# Side-chain changes in a minibinder against a PepSY-like protein

The target is a putative beta-lactamase-inhibitor-like PepSY-like domain-containing protein from a Pseudomonadota bacterium.

Target sequence: MALLLPGWAAADEKVPVDKLPQAVRAAIEQRFPGAELLKAERDVHRGQIEYEVKLRHEGRRYEVEVLENGEIRDIDRDD

Starting binder: PLTIAAINVAIDGIKDLKYMPGLSRRDRRILFSGKNDFKKAREDLAKHPGKLPGFSPEEVALMEQIAARAARAAAKGDPTEVVELVKQLNALN

Predicted complex (target, then binder):
Amino acid sequence: MALLLPGWAAADEKVPVDKLPQAVRAAIEQRFPGAELLKAERDVHRGQIEYEVKLRHEGRRYEVEVLENGEIRDIDRDD
Amino acid sequence: PLTIAAINVAIDGIKDLKYMPGLSRRDRRILFSGKNDFKKAREDLAKHPGKLPGFSPEEVALMEQIAARAARAAAKGDPTEVVELVKQLNALN
């Protein structure tokens, strides 16, 4: 899976928002009903697969860090 | 120098610090801002090798200090110095 990048393994990998795992999409919808998903990246950090999802909800932008099983690790306001 | 490799190490170290139990919400937001500055610097270098047009020399110097310390701070479990350096970086933005 890991594609070689210059000098070492991929840090972040862009993911189309419609290709996010169902558990991730469900967790985000539950926490941010009706949110507009803007972009997503897949990251492997300390052996865990996580997704960093930028979204807009009620006029504010957020970055949500969520494990592939849907567990939300962090919610940060992006703006 | 602030290379792609140094940036990636800095991002990983900042994420380790962000996920520590007991970190205040304010300190998490500070570290989040620093992580995103490093991601922006990575984008700049990808588009303009060897150049950081989105950052002043003072900002680059702080980012180099953060990158030099983030992994060690994460290994120690002590975010204090990195949080303070990111605060200084934010004050320049």

Every structure here is predicted, and every outcome comes from comparing computed interfaces rather than from measurement.

## Leucine in place of Arg42

When leucine takes the place of the binder's Arg42, predicted binding weakens sharply. The arginine, on helix 2, forms a salt bridge with target Asp12. Leucine has no charge to offer, which probably explains why the mutant cannot be placed reliably on the target.

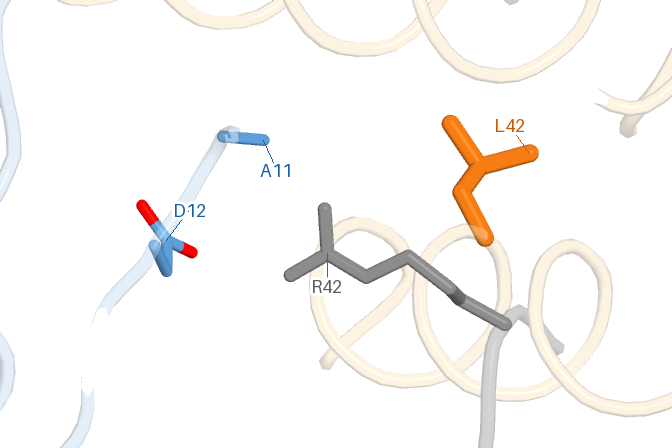
Leucine (orange) in place of Arg42 (gray), overlaid on the earlier pose beside target Ala11 and Asp12 (blue). The close-ups each come from a single predicted structure, whose polar contacts are dashed; only those that persist from model to model count as bonds in the text.

## Glutamine in place of Asp12, tryptophan in place of Tyr19

Modelling these helix 1 changes suggests poorer binding. The binder's own Asp12 only grazes target His45, whereas Tyr19 rests against target His45, Glu65 and Arg73 and hydrogen-bonds to Glu50 and Glu65. Tryptophan is bulkier and lacks the hydroxyl, making it the likelier culprit, but the docking is uncertain and neither change is tested alone.

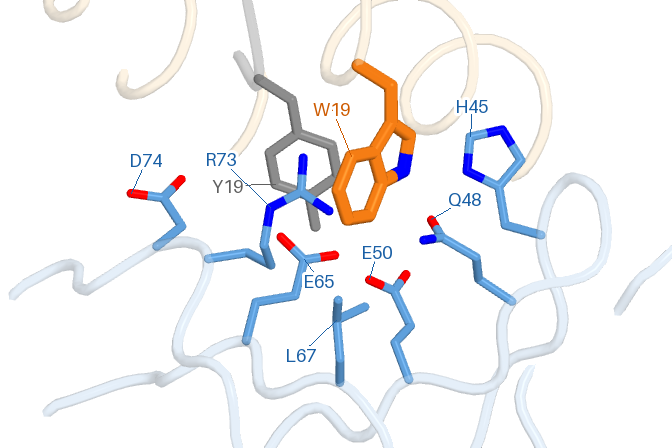
Tryptophan in place of Tyr19, among target residues including His45, Glu50, Glu65 and Arg73.

## Aspartate in place of Lys18, asparagine in place of Phe32

With this pair, predicted binding falls steeply. Lys18, on helix 1, pairs with target Glu65, Asp74 and Asp76, while Phe32, on helix 2, lies over target Glu63 and Asp76. No convincing complex emerges, plausibly because acid now faces acid and the ring's packing is gone.

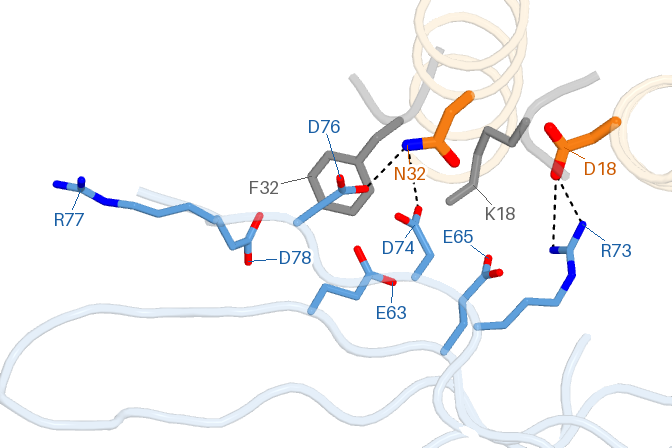
Aspartate in place of Lys18 and asparagine in place of Phe32, near target Glu63, Glu65, Asp74 and Asp76.

## Isoleucine in place of Lys18

This single change in the binder weakens predicted binding. Isoleucine cannot replace the salt bridges to target Glu65, Asp74 and Asp76. Its own position is poorly defined, but a hydrocarbon presumably makes a poor neighbour for those carboxylates.

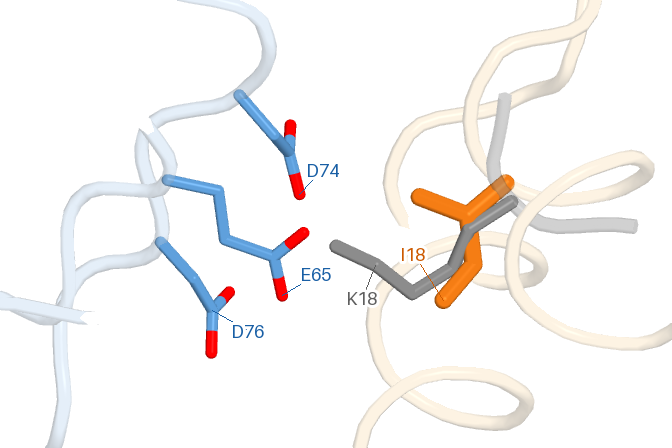
Isoleucine in place of Lys18, with target Glu65, Asp74 and Asp76.

## Asparagine in place of Lys18, lysine in place of Asn36

If both changes are built in, the target is expected to find the binder a looser partner. Neutral asparagine gives up the Lys18 salt bridges, while Asn36 only skims target Glu63 and Asp78. Moving the positive charge there apparently does not compensate, although the new contacts are unresolved.

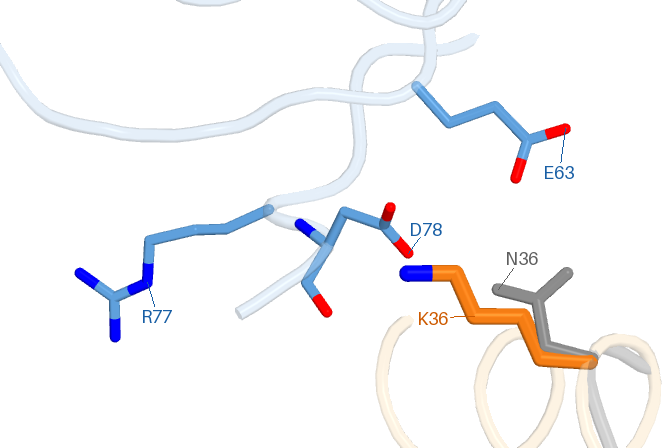
Lysine in place of Asn36, overlaid on the earlier pose near target Glu63, Arg77 and Asp78.

## Tyrosine in place of Arg42

This mutant is modelled as a compromised binder. Tyrosine cannot form the salt bridge to target Asp12, and the binding mode becomes unclear. It costs less than leucine, perhaps because it retains some reach and a polar tip.

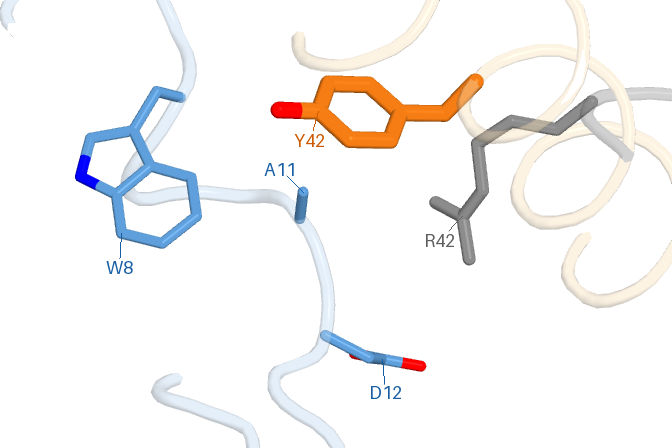
Tyrosine in place of Arg42, with target Trp8, Ala11 and Asp12.

## Lysine in place of Ala5, tyrosine in place of Arg42

When these changes are combined, binding is expected to weaken greatly. The bridge to target Asp12 is again forfeited, but the drop exceeds that with tyrosine alone, implicating the lysine. Ala5 makes no consistent target contact and the mutant has no dependable placement, so the contacts leave the extra cost unexplained.

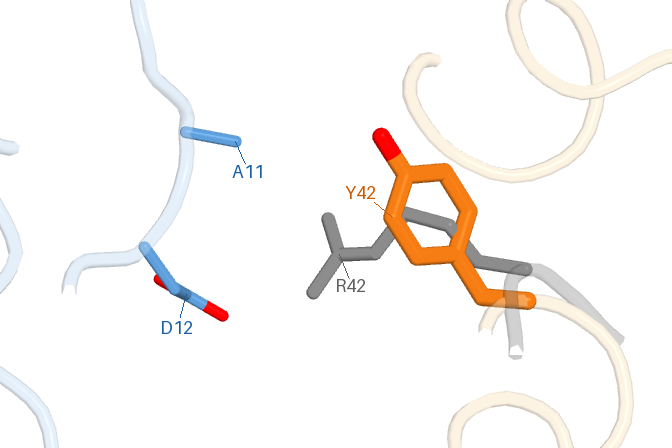
Tyrosine in place of Arg42, overlaid on the earlier pose beside target Ala11 and Asp12.

## Valine in place of Asn8, histidine in place of Lys15

Modelling this pair suggests much poorer binding. Asn8 merely brushes target Trp8 and Ala11, but Lys15 bridges to target Asp43, Glu50 and Glu52 and leans on His45. Histidine, shorter and mostly neutral, probably cannot serve that cluster, though the complex is ill-defined and valine may contribute.

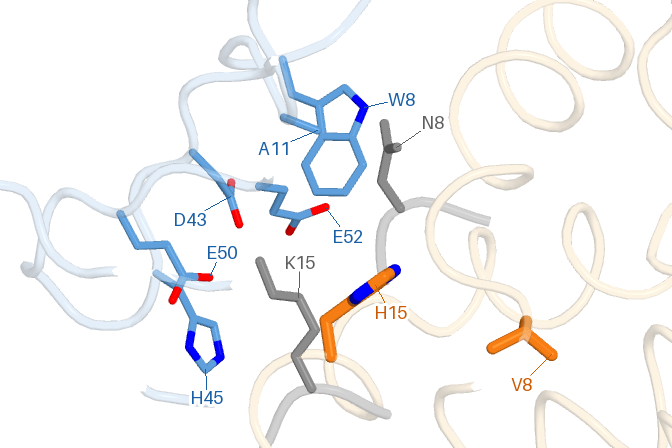
Valine in place of Asn8 and histidine in place of Lys15, overlaid on the earlier pose with target Trp8, Ala11, Asp43, His45, Glu50 and Glu52.

## Histidine in place of Arg69

With this change, predicted binding improves greatly, and the mutant becomes the best design so far. Neither side chain, on helix 3, keeps contact with the target. Elsewhere, Asn8 gains a hydrogen bond to the backbone of target Ala9, and Arg42 settles against target Ala10. Tyr19 gains packing against target Asp74 but loses its hydrogen bond to Glu65. The effect seems indirect, and the contacts do not reveal how it arises. His69 is carried forward.

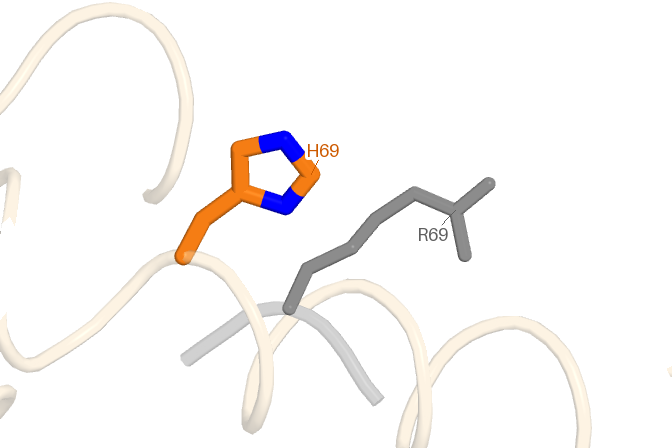
Histidine in place of Arg69, with no target residue near enough to draw.

## Valine in place of Lys18, lysine in place of Arg42

Together, these changes severely weaken predicted binding relative to the His69 design. Valine removes the Lys18 salt bridges. Lysine keeps the charge at position 42 but may not reproduce arginine's hold on both target Asp12 and the backbone of Ala10. No trustworthy arrangement is found.

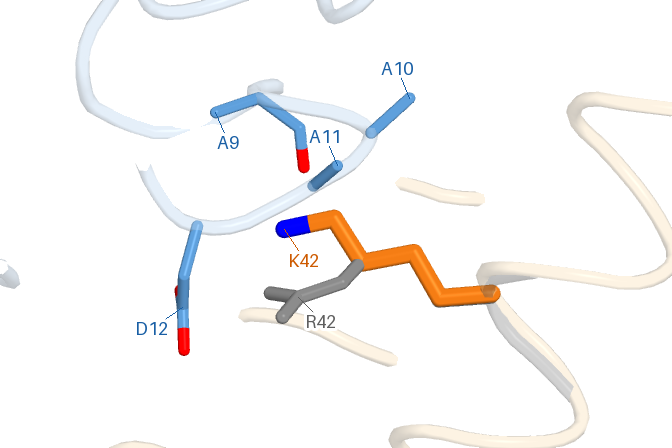
Lysine in place of Arg42, overlaid on the earlier pose along target Ala9 to Asp12.

## Asparagine in place of Lys35

If this change is introduced, the target is predicted to find the binder a far looser partner. Lys35 reaches from helix 2 to target Glu52, Glu63 and Glu65. Asparagine is short and neutral, and the mutant finds no clear seat, so those salt bridges look central.

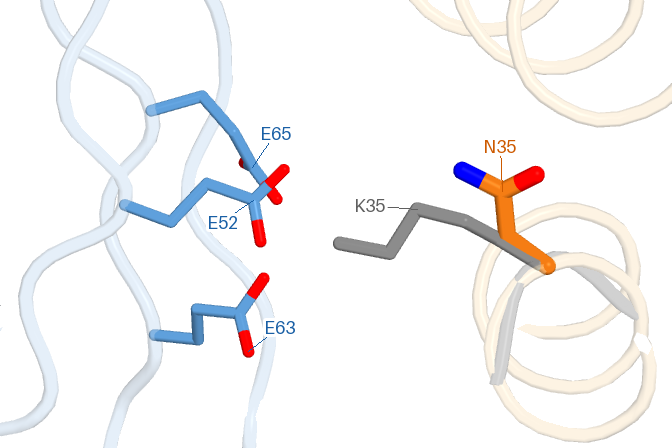
Asparagine in place of Lys35, overlaid on the earlier pose with target Glu52, Glu63 and Glu65.

## Lysine in place of Arg42, methionine in place of Ala46

This mutant behaves in the prediction as a weaker binder. Lys42 only grazes target Ala10, Ala11 and Asp12, without arginine's salt bridge or backbone hydrogen bond, and Met46 loses alanine's faint touch on target Ala10. The binder's Glu43 also approaches the like-charged target Glu41, and Asn8 loses its hydrogen bond to target Ala9. Charge alone seems insufficient at position 42, though methionine may share the blame.

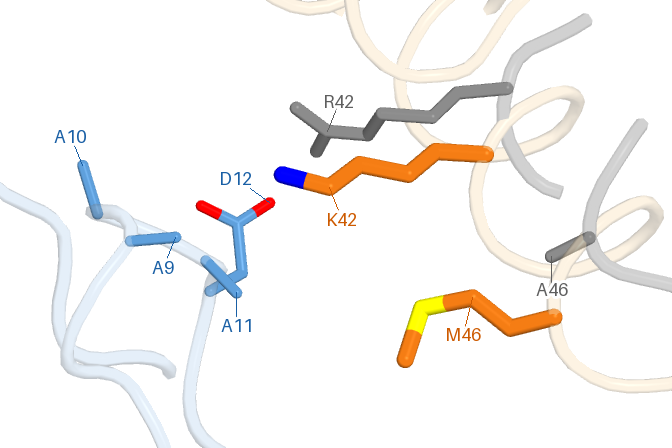
Lysine in place of Arg42 and methionine in place of Ala46, beside target Ala9 to Asp12.

## Asparagine in place of Phe32, tyrosine in place of Lys35

When both are applied, modelled binding deteriorates badly. Asn32 hydrogen-bonds to target Asp74 and still meets Asp76, but loses the ring's contacts with Glu63 and Asp78. Tyr35 lies against target Glu52 and hydrogen-bonds to it, where lysine had salt bridges. The binder's Lys18 also loses its bridge to target Asp76. The new hydrogen bonds appear to be a poor trade.

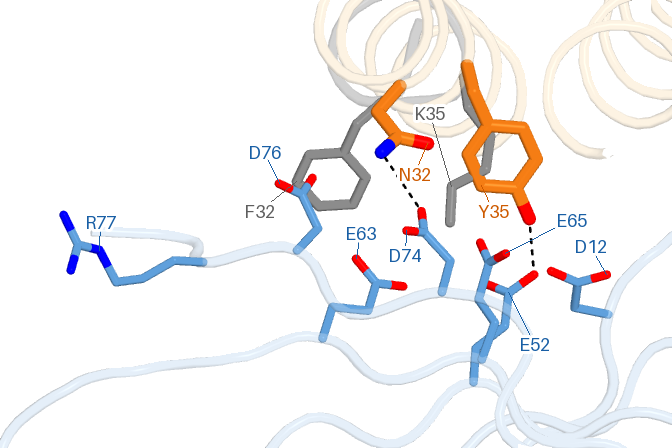
Asparagine in place of Phe32 and tyrosine in place of Lys35, near target Glu52, Glu63, Glu65, Asp74 and Asp76.

## Glycine in place of Asp16

Modelling glycine here suggests far poorer binding. Asp16 hydrogen-bonds to target His45 and pairs with Arg46, a basic spot on a largely acidic face. Glycine removes that side chain and may also loosen helix 1; either could explain why the docking becomes unreliable.

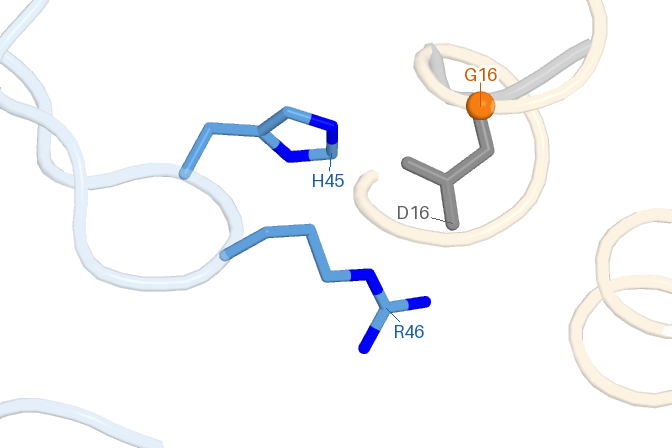
Glycine in place of Asp16, overlaid on the earlier pose with target His45 and Arg46.

## Arginine in place of Lys18, methionine in place of Arg28

With these changes, predicted binding drops heavily. Methionine cannot keep Arg28's salt bridge to target Asp74, and arginine, though still positive, may fit the acids around position 18 less well than lysine. The mutant's geometry is uncertain, and the effects cannot be separated.

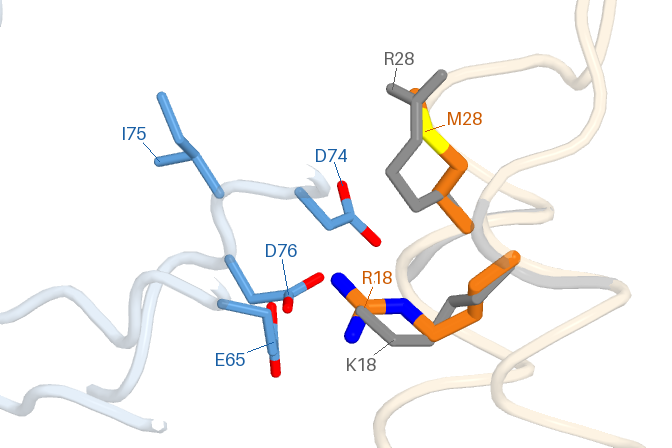
Arginine in place of Lys18 and methionine in place of Arg28, overlaid on the earlier pose with target Glu65, Asp74, Ile75 and Asp76.

## Arginine in place of Tyr19, lysine in place of Gly77

This pair strengthens predicted binding, and both changes are kept. Where tyrosine offered packing and a hydrogen bond to target Glu50, Arg19 forms salt bridges with target Glu50 and Glu65 and still rests on Asp74, despite the nearby positive charge of target Arg73. The binder's Lys39 and Arg42 also gain bridges to target Asp43. Position 77, in a binder loop, has no lasting target contact before or after. Arg19 offers the more direct explanation, but Lys77 could help through longer-range attraction, and neither is tested alone.

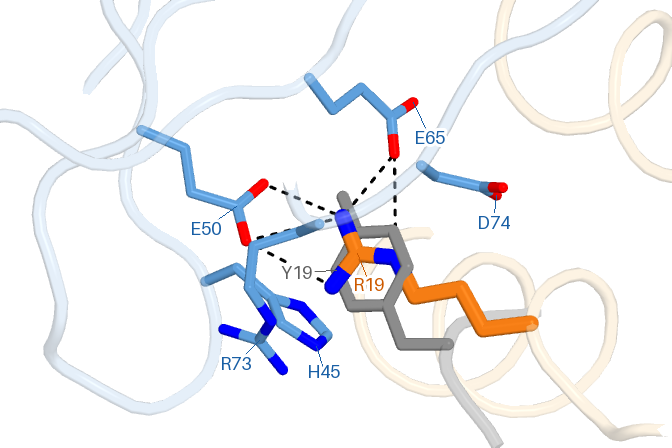
Arginine in place of Tyr19, with target His45, Glu50, Glu65, Arg73 and Asp74.

## What the predictions favor

The best design overall carries Arg19, His69 and Lys77. Its interface is confidently modelled, and it is predicted to bind far better than the starting binder.

Final binder: PLTIAAINVAIDGIKDLKRMPGLSRRDRRILFSGKNDFKKAREDLAKHPGKLPGFSPEEVALMEQIAAHAARAAAKKDPTEVVELVKQLNALN

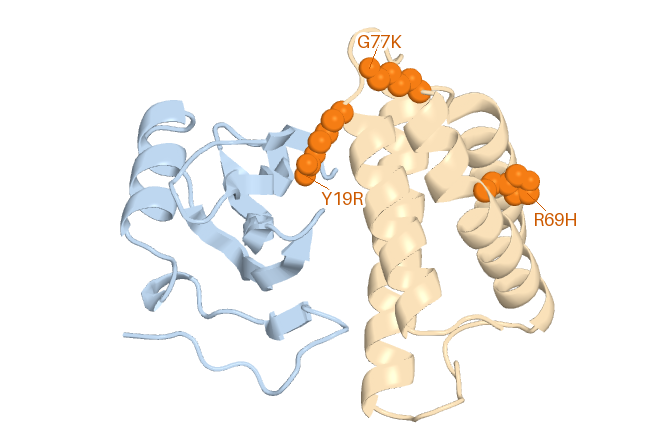
The whole final complex, with the target pale blue, the binder pale orange and the changed side chains Arg19, His69 and Lys77 as orange spheres.

The predictions favor long, positive side chains reaching from helices 1 and 2 to the target's acidic strands. On helix 1, Lys15 serves target Asp43, Glu50 and Glu52; Lys18 serves Glu65, Asp74 and Asp76; and Arg19 spans Glu50 and Glu65. On helix 2, Arg28 meets target Asp74 and Asp76; Lys35 meets Glu52, Glu63 and Glu65; and Lys39 and Arg42 share Asp12 and Asp43.

They also favor keeping an acid at binder position 16 for target His45 and Arg46, and histidine at 69, away from the interface. Phe32 supplies packing, though its value is never isolated. The changes to avoid are those that shorten or neutralize the charged anchors, most clearly at binder positions 16, 18, 35 and 42. Even swaps between lysine and arginine at 18 and 42 deserve caution: tried only alongside other changes, they accompany weaker predicted binding each time.